This is a computational redesign of a small protein binder, 63 residues long, against a short chain dehydrogenase from Bacteroidota.

Target sequence: MRKSKQGLVINLSTVASGFSVPYVVPYMASKFALETFIEGIDSELRDFGIENVSIPCGVYPTSMGDKGRHNADRTEIATAYPDFEPRIAALGMAMFSKMQESNMNPQAIADGIKALIDMEKGSRPLRYPIDAIAQGTDQEFITAKRKIKRKWAAKYGIDF

Starting binder sequence: MSFVIVVDKKDGEITLTYTPTEDESEEEALDFLLEIAKSVKGDNKKEMEVFIKDNTVTVIIRE

Here is the predicted structure of the unmutated complex.
Amino acid sequence: MRKSKQGLVINLSTVASGFSVPYVVPYMASKFALETFIEGIDSELRDFGIENVSIPCGVYPTSMGDKGRHNADRTEIATAYPDFEPRIAALGMAMFSKMQESNMNPQAIADGIKALIDMEKGSRPLRYPIDAIAQGTDQEFITAKRKIKRKWAAKYGIDF
Amino acid sequence: MSFVIVVDKKDGEITLTYTPTEDESEEEALDFLLEIAKSVKGDNKKEMEVFIKDNTVTVIIRE
Repeated sequence: MRKSKQGLVINLSTVASGFSVPYVVPYMASKFALETFIEGIDSELRDFGIENVSIPCGVYPTSMGDKGRHNADRTEIATAYPDFEPRIAALGMAMFSKMQESNMNPQAIADGIKALIDMEKGSRPLRYPIDAIAQGTDQEFITAKRKIKRKWAAKYGIDF
Repeated sequence: MSFVIVVDKKDGEITLTYTPTEDESEEEALDFLLEIAKSVKGDNKKEMEVFIKDNTVTVIIRE
């Protein structure tokens, strides 16, 4: 069955909204492009009754069991074969270690998606962070960016 | 990597649609979507229908 132009699209992202991290700049640049694209088309989608939400989270919604072990093995292999300095390898291991010790349960992702589905149509935010490691810093940035963007738009007489 | 879930809520039905990523099996995609569907369904007596077609996993929850 073909999807209608009405609905809800939920995008799960693995990176902080709008921050770059050293040593993985091409990867971060591609994520910025995706986030910018999602933000740029949001008002157009809303005109067709489609809400588009990005969930910046620190852990993919996979089982912490088998899929997590498999991804860890791939990460170690990729880290072992770079042409890059040991600092890239250390960053990758530190981020992976923090994700492993995180209290980020896949259930938190599922609960967040349920909350988004249960929200009144037209009231869903563009960004809905679910990241226990961030401890609110992601939401602080999202809130500040939205406020500053509205101020900038008002100076230009633009209504998005 | 971005995982995209399309949600359609209409006429007492919630339809969740998810396409596996290139590195994800259909079984892994189904497990992922069922975990979300379980949360959406909750503890009530809602009916749930699951199928896979054209490399896309669909779960329908009927109230």

All the structures described here are models, and every statement about better or worse binding is a prediction computed from the modelled interface, not a measurement.

The first mutant carried three mutations in the binder: V4→Q on its first strand, and I36→V and S39→T on its first helix. V4 had made only slight contact with the target's V9, I10 and N11. I36 packed against the target's A110 and I113, while S39 packed on A110 and hydrogen-bonded to D111. Predicted affinity rose, and the triple mutant became the best design so far. Q4 now packed on V9 and hydrogen-bonded to N11, V36 kept both of its predecessor's contacts, and T39 exchanged the bond to D111 for one to Q107 while packing on A110 and K114. Threonine's extra methyl group may have helped with that packing, but the three mutations came together and none can be credited alone.

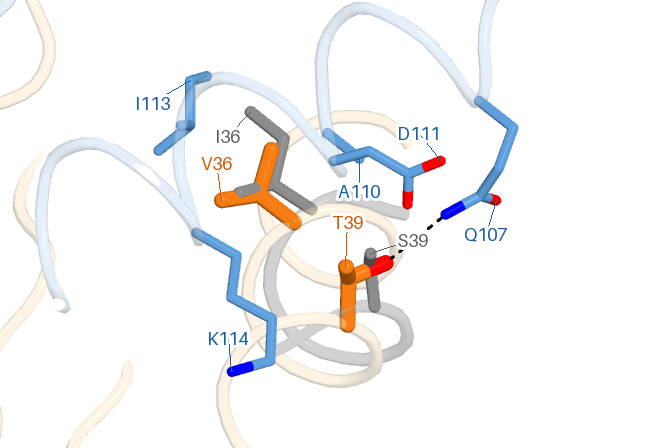
Close-up of S39→T and I36→V, with the old side chains in gray, the new ones in orange and the target's Q107, A110, D111, I113 and K114 in blue. Throughout, dashed lines are the polar contacts of just the one model drawn; the text follows the consensus of the predictions, so the two can differ.

Next came K9→E on the first strand, with F32→K and E35→Q on the helix. In the best design so far, K9 packed on the target's Q6, F32 packed on L12, and E35 only grazed P106, Q107 and A110. The prediction put this mutant level with its parent, so it was not carried forward. E9 formed a salt bridge with the target's R124 and Q35 a hydrogen bond with Q107, but K32 had no lasting contact. The new polar contacts may have offset the lost hydrophobic one.

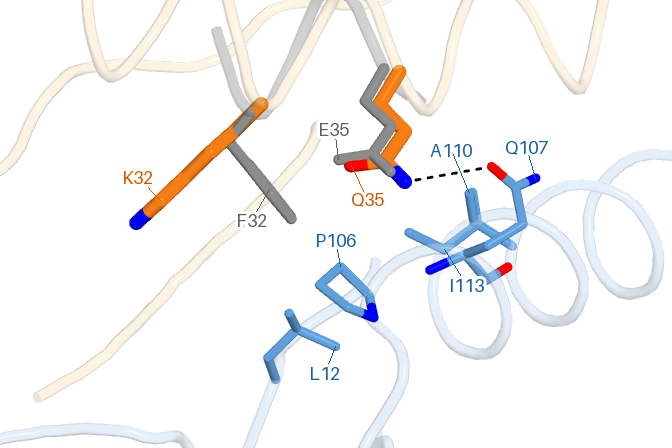
Close-up of E35→Q and F32→K, with the target's L12, P106, Q107, A110 and I113.

A single mutation followed, Q4→R, at the strand position that packed on the target's V9 and hydrogen-bonded to N11. Predicted affinity barely moved, and Q4 was retained. R4 still packed on V9 but lost the bond to N11, which suggests that this hydrogen bond contributed little.

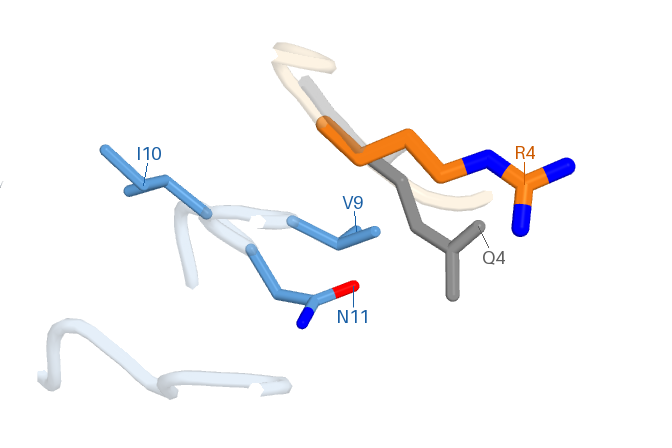
Close-up of Q4→R, with the target's V9, I10 and N11.

The next mutant changed V7→L, in the middle of the first strand. V7's backbone paired with the backbone of the target's L8, and its side chain packed on L8 and I117. The mutant came out behind in the prediction and was dropped. L7 kept every one of those contacts, but the whole binder shifted in its modelled pose. Leucine's larger side chain may have fitted less well in a space that valine already filled.

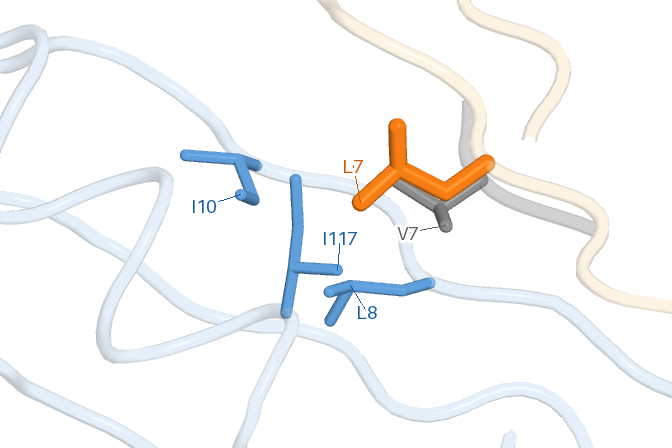
Close-up of V7→L, with the target's L8, I10 and I117.

Two mutations near the start of the chain were then combined: F3→Y in the leading loop and I5→F on the first strand. F3 paired through its backbone with the target's L12 and also packed on it, while I5 made a backbone hydrogen bond with I10. Together the changes were predicted to diminish binding, and the best design so far stood. Both backbone bonds survived, Y3 added packing on the target's M64, and F5 added packing on I113. The contacts therefore don't explain the fall, nor do they show which mutation caused it.

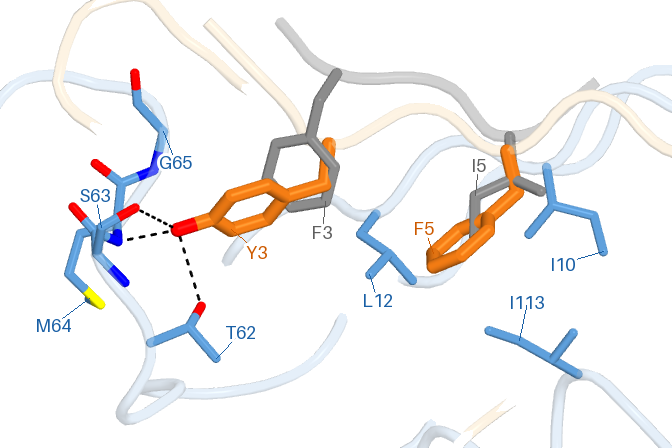
Close-up of F3→Y and I5→F, with the target's I10, L12, T62, S63, M64, G65 and I113.

V7→I was paired with V40→E, the latter near the end of the helix, where V40 packed on the target's K114 and I117. Predicted affinity fell sharply, and neither mutation was kept. I7 held its backbone bond and gained packing on I10, but E40 lost K114 and sat close to D118, another negative charge. That repulsion is a likely contributor, though the pair was never separated.

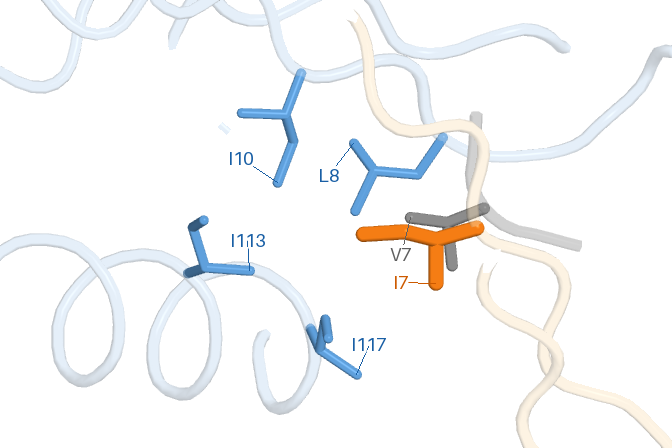
Close-up of V7→I, with the target's L8, I10, I113 and I117.

D23→Y altered a binder loop residue that had no lasting contact with the target. The prediction showed essentially no change, so D23 remained. Y23 did pack on the target's M64, and the binder's F32 picked up I109, yet this extra contact brought no visible gain. An aromatic ring in a flexible, exposed loop may add little.

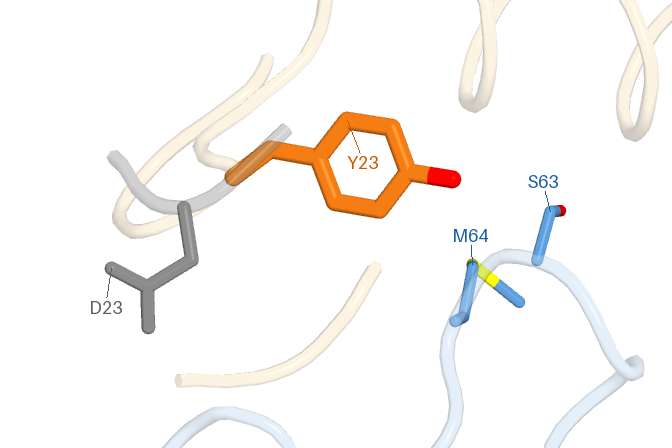
Close-up of D23→Y, with the old binder laid onto the new pose and the target's S63 and M64.

In the next mutant, D8→F replaced a charged residue on the first strand that lightly touched the target's K5 and Q6. It came out about even, and the best design so far was unchanged. F8 only brushed Q6, so the aromatic ring found no real surface to pack on.

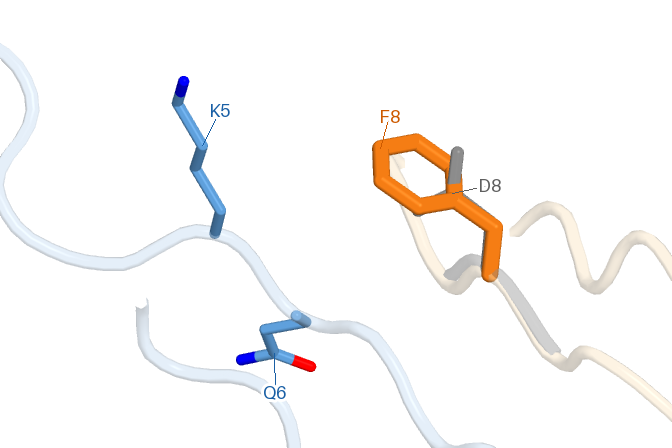
Close-up of D8→F, with the target's K5 and Q6.

K10→H changed a residue further along the same strand, where K10 had only a glancing contact with the target's S4. Again predicted affinity held steady, and K10 was kept. H10 had no lasting contact, as might be expected at the fringe of the interface.

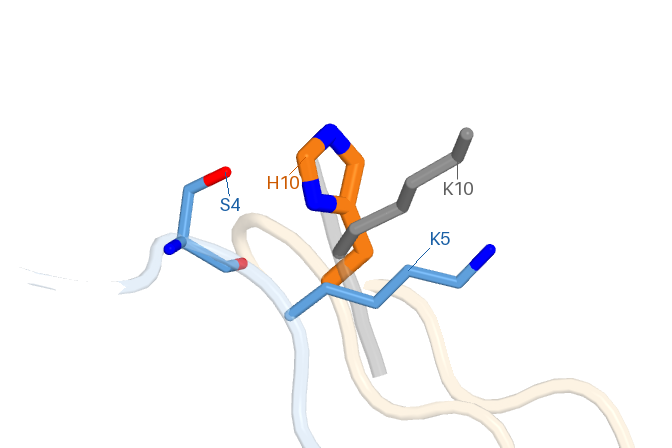
Close-up of K10→H, with the target's S4 and K5.

V40→A then tested the helix position on its own, where V40 packed on the target's K114 and I117. The mutant was predicted to bind less well and went no further. A40 only skimmed the same two residues, and the simplest inference is that the smaller side chain left part of that surface uncovered.

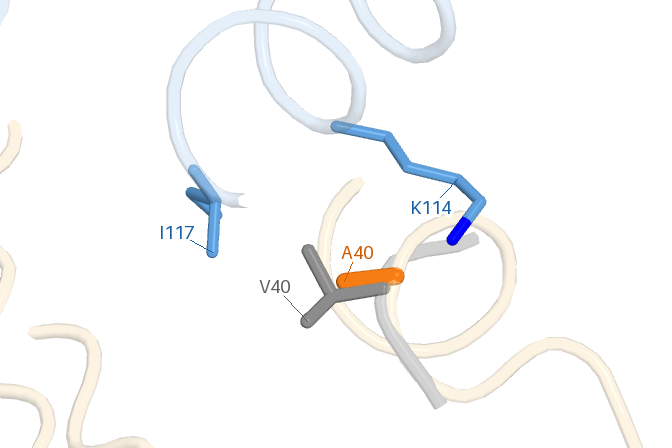
Close-up of V40→A, with the target's K114 and I117.

S2→H, in the leading loop, was combined with E35→L on the helix. S2 had slight contact with the target's K31, and E35 had slight contact with P106, Q107 and A110. This mutant was predicted to boost binding and became the best design so far. H2 packed on the target's N11 and L34, while L35 packed firmly on P106, Q107 and A110. A greasy leucine probably suits that surface better than a charged glutamate, although H2 may share the credit.

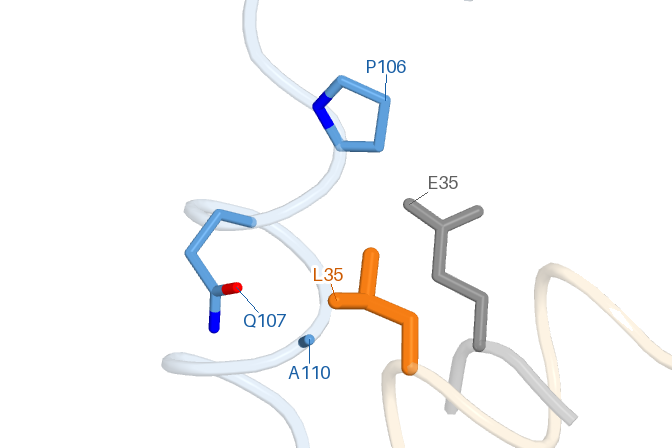
Close-up of E35→L, with the target's P106, Q107 and A110.

On this new background, K9→R changed a strand residue whose side chain hydrogen-bonded to the backbone of the target's I117 and lay near R124, a like charge. The prediction scarcely separated the two designs, so K9 stayed. R9 kept the bond to I117's backbone and added a salt bridge with D118. Since the positive charge was conserved, a small effect is unsurprising.

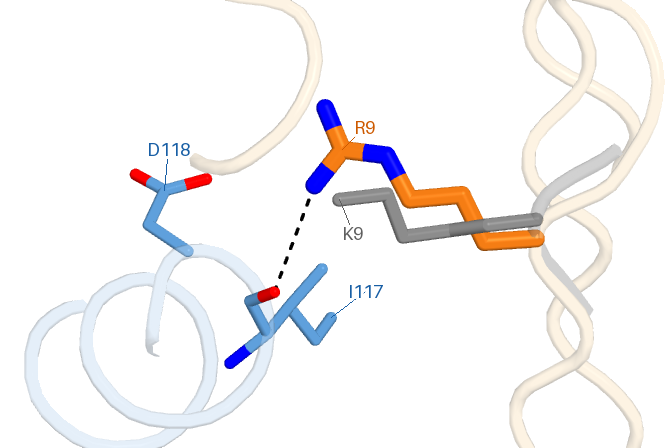
Close-up of K9→R, with the target's I117 and D118.

L16→W fell on the binder's second strand, where L16 just reached the target's I117. Predicted affinity dropped steeply, and the mutation was discarded. W16 actually packed on I117, so the contacts alone don't account for the result. The much bulkier side chain may have been hard to accommodate.

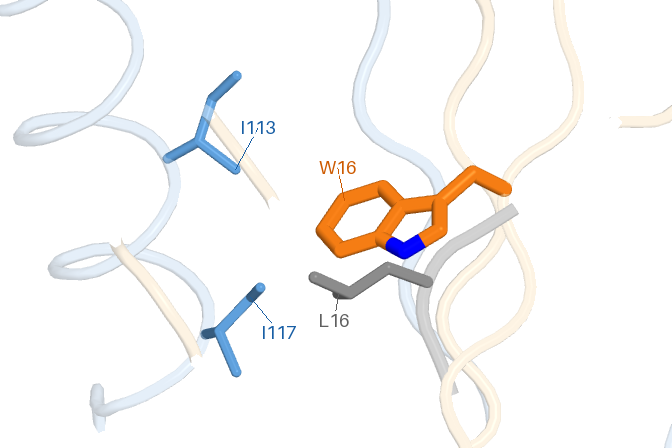
Close-up of L16→W, with the target's I113 and I117.

K9→D and T39→E were then made together. K9's side chain bonded to the backbone of the target's I117, and T39 hydrogen-bonded to Q107 while packing on A110, D111 and K114. The double mutant came out behind in the prediction and was set aside. D9 retained only a faint contact, with K121, while E39 kept Q107 but sat close to the negative D111. Repulsion there is a plausible part of the cause, though K9's lost bond may matter too.

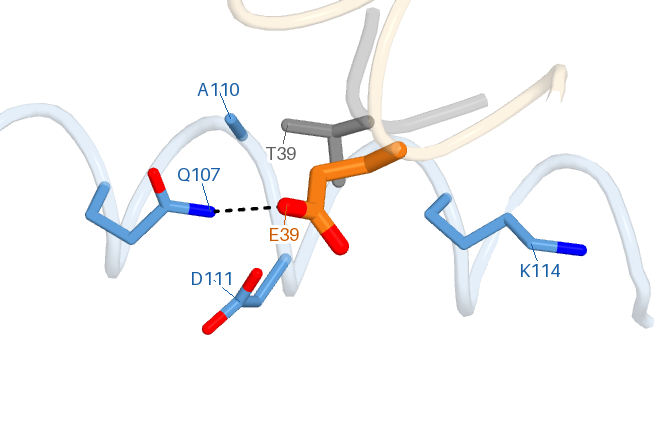
Close-up of T39→E, with the target's Q107, A110, D111 and K114.

Three mutations came next: L16→M on the second strand, D23→P in the loop and T39→S on the helix. L16 grazed the target's I117, D23 grazed K67, and T39 held its bond to Q107 and its packing. Predicted affinity fell, leaving the best design so far in place. M16 touched I117 as lightly as before, P23 had no lasting contact, and S39 gave up Q107 for a hydrogen bond to D111. The loss of threonine's methyl may have contributed, but the mutations were not separated.

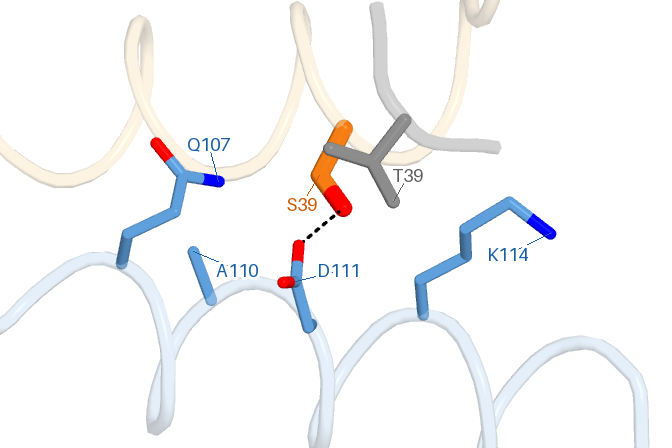
Close-up of T39→S, with the target's Q107, A110, D111 and K114.

The following mutant joined V7→G on the first strand, T15→V on the second and F32→D on the helix. V7 packed on the target's L8 and I117, T15 had no lasting contact, and F32 packed on L12, I109 and I113. Binding was predicted to weaken, and none of the three was adopted. G7 kept only its backbone bond to L8, and V15 still touched nothing. D32 hydrogen-bonded to T62, S63 and the backbone of M64. Losing the valine side chain at position 7 is one likely cost that the new polar bonds did not repay.

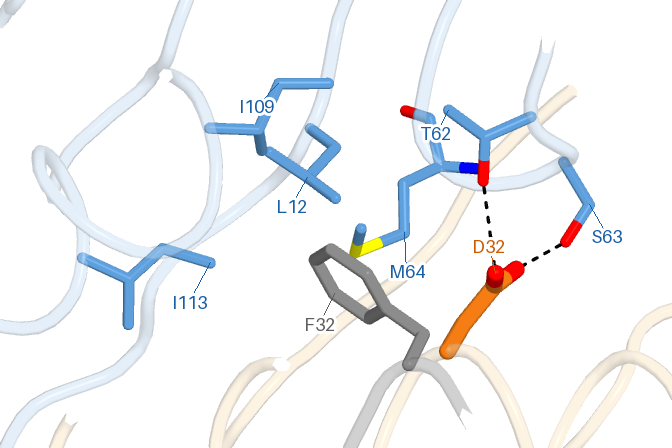
Close-up of F32→D, with the target's L12, T62, S63, M64, I109 and I113.

F3→R returned to the leading loop, where F3 paired through its backbone with the target's L12 and packed on it. The mutant came out ahead in the prediction and became the best design so far. R3 made the same backbone bond and the same packing contact, so the listed contacts don't explain the gain.

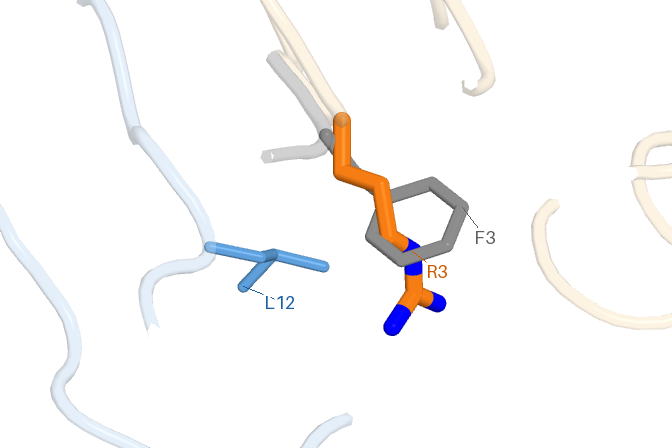
Close-up of F3→R, with the target's L12.

K9→R was then repeated on the updated design, in which K9 only grazed the target's I117. As before, predicted affinity was practically unchanged, and K9 remained. R9 lightly touched Q6 and I117, a marginal difference consistent with a swap between two positive side chains.

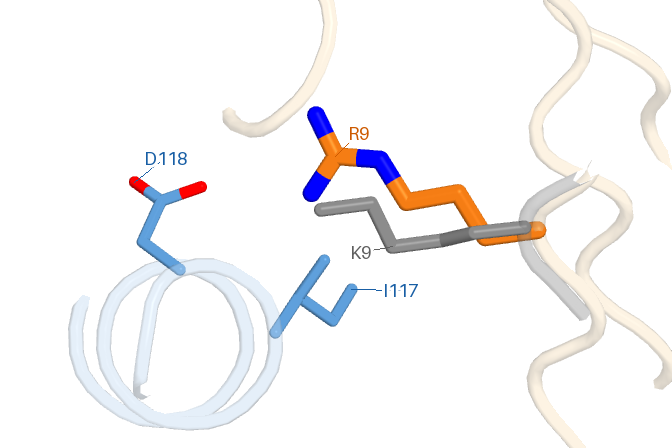
Close-up of K9→R, with the target's I117 and D118.

D23→S in the loop was combined with V40→A on the helix. D23 brushed the target's S63, and V40 packed on K114 and I117. This mutant was predicted to perform on a par with its parent, which was retained. S23 brushed D66, and A40 again made only light contact with K114 and I117. The cost seen earlier for alanine at position 40 did not reappear; the changed background or the accompanying serine may have masked it.

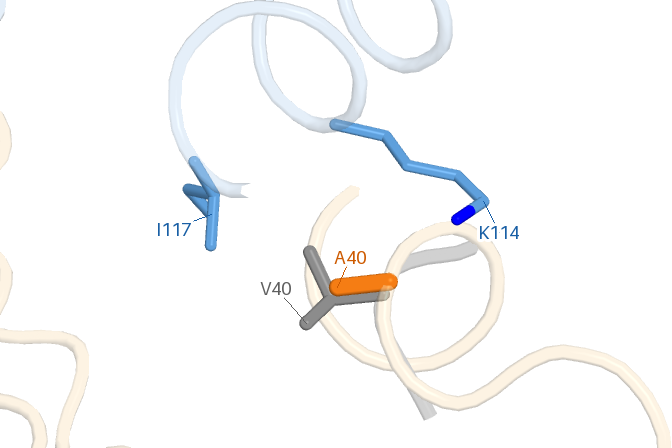
Close-up of V40→A, with the target's K114 and I117.

The overall best was therefore the F3→R mutant, which also carried S2→H, V4→Q, E35→L, I36→V and S39→T. Its predicted affinity was far above that of the starting design.

Final binder sequence: MHRQIVVDKKDGEITLTYTPTEDESEEEALDFLLLVAKTVKGDNKKEMEVFIKDNTVTVIIRE

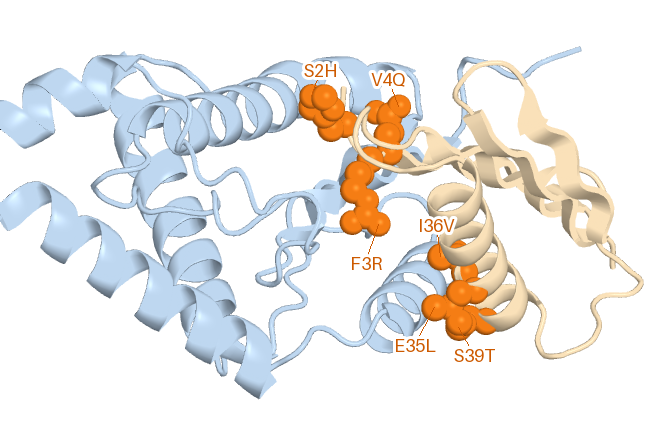
The whole final complex, with the target in pale blue, the binder in pale orange and the side chains that differ from the start shown as orange spheres.

What this target appears to want is a binder strand that pairs with its own strand from L8 to L12, and a helix that lies against its helix from P106 to I117. In the final model, the backbones of the binder's R3, I5 and V7 supply the strand pairing. The predictions favor valine at position 7: leucine alone was worse, and isoleucine and glycine appeared only in combinations that also fell. Position 3 accepted arginine with a plain predicted gain, while position 4 tolerated either glutamine or arginine.

On the helix, the predictions favor compact or greasy side chains facing the target: L35 over P106, Q107 and A110, V36 against A110 and I113, and V40 over K114 and I117. Valine at position 40 seems the safer choice, although alanine's penalty was not consistent. Threonine at position 39 bonds to Q107 and packs nearby. Both replacements there did worse, but always alongside other mutations.

The predictions advise against negative charge near the target's D111 and D118, and against a bulky tryptophan at position 16. They also suggest spending little effort on positions 8, 10 and 23, where single changes hardly mattered, or on exchanging lysine for arginine at position 9. Finally, extra contacts were a poor guide by themselves: several mutants gained them without any predicted improvement.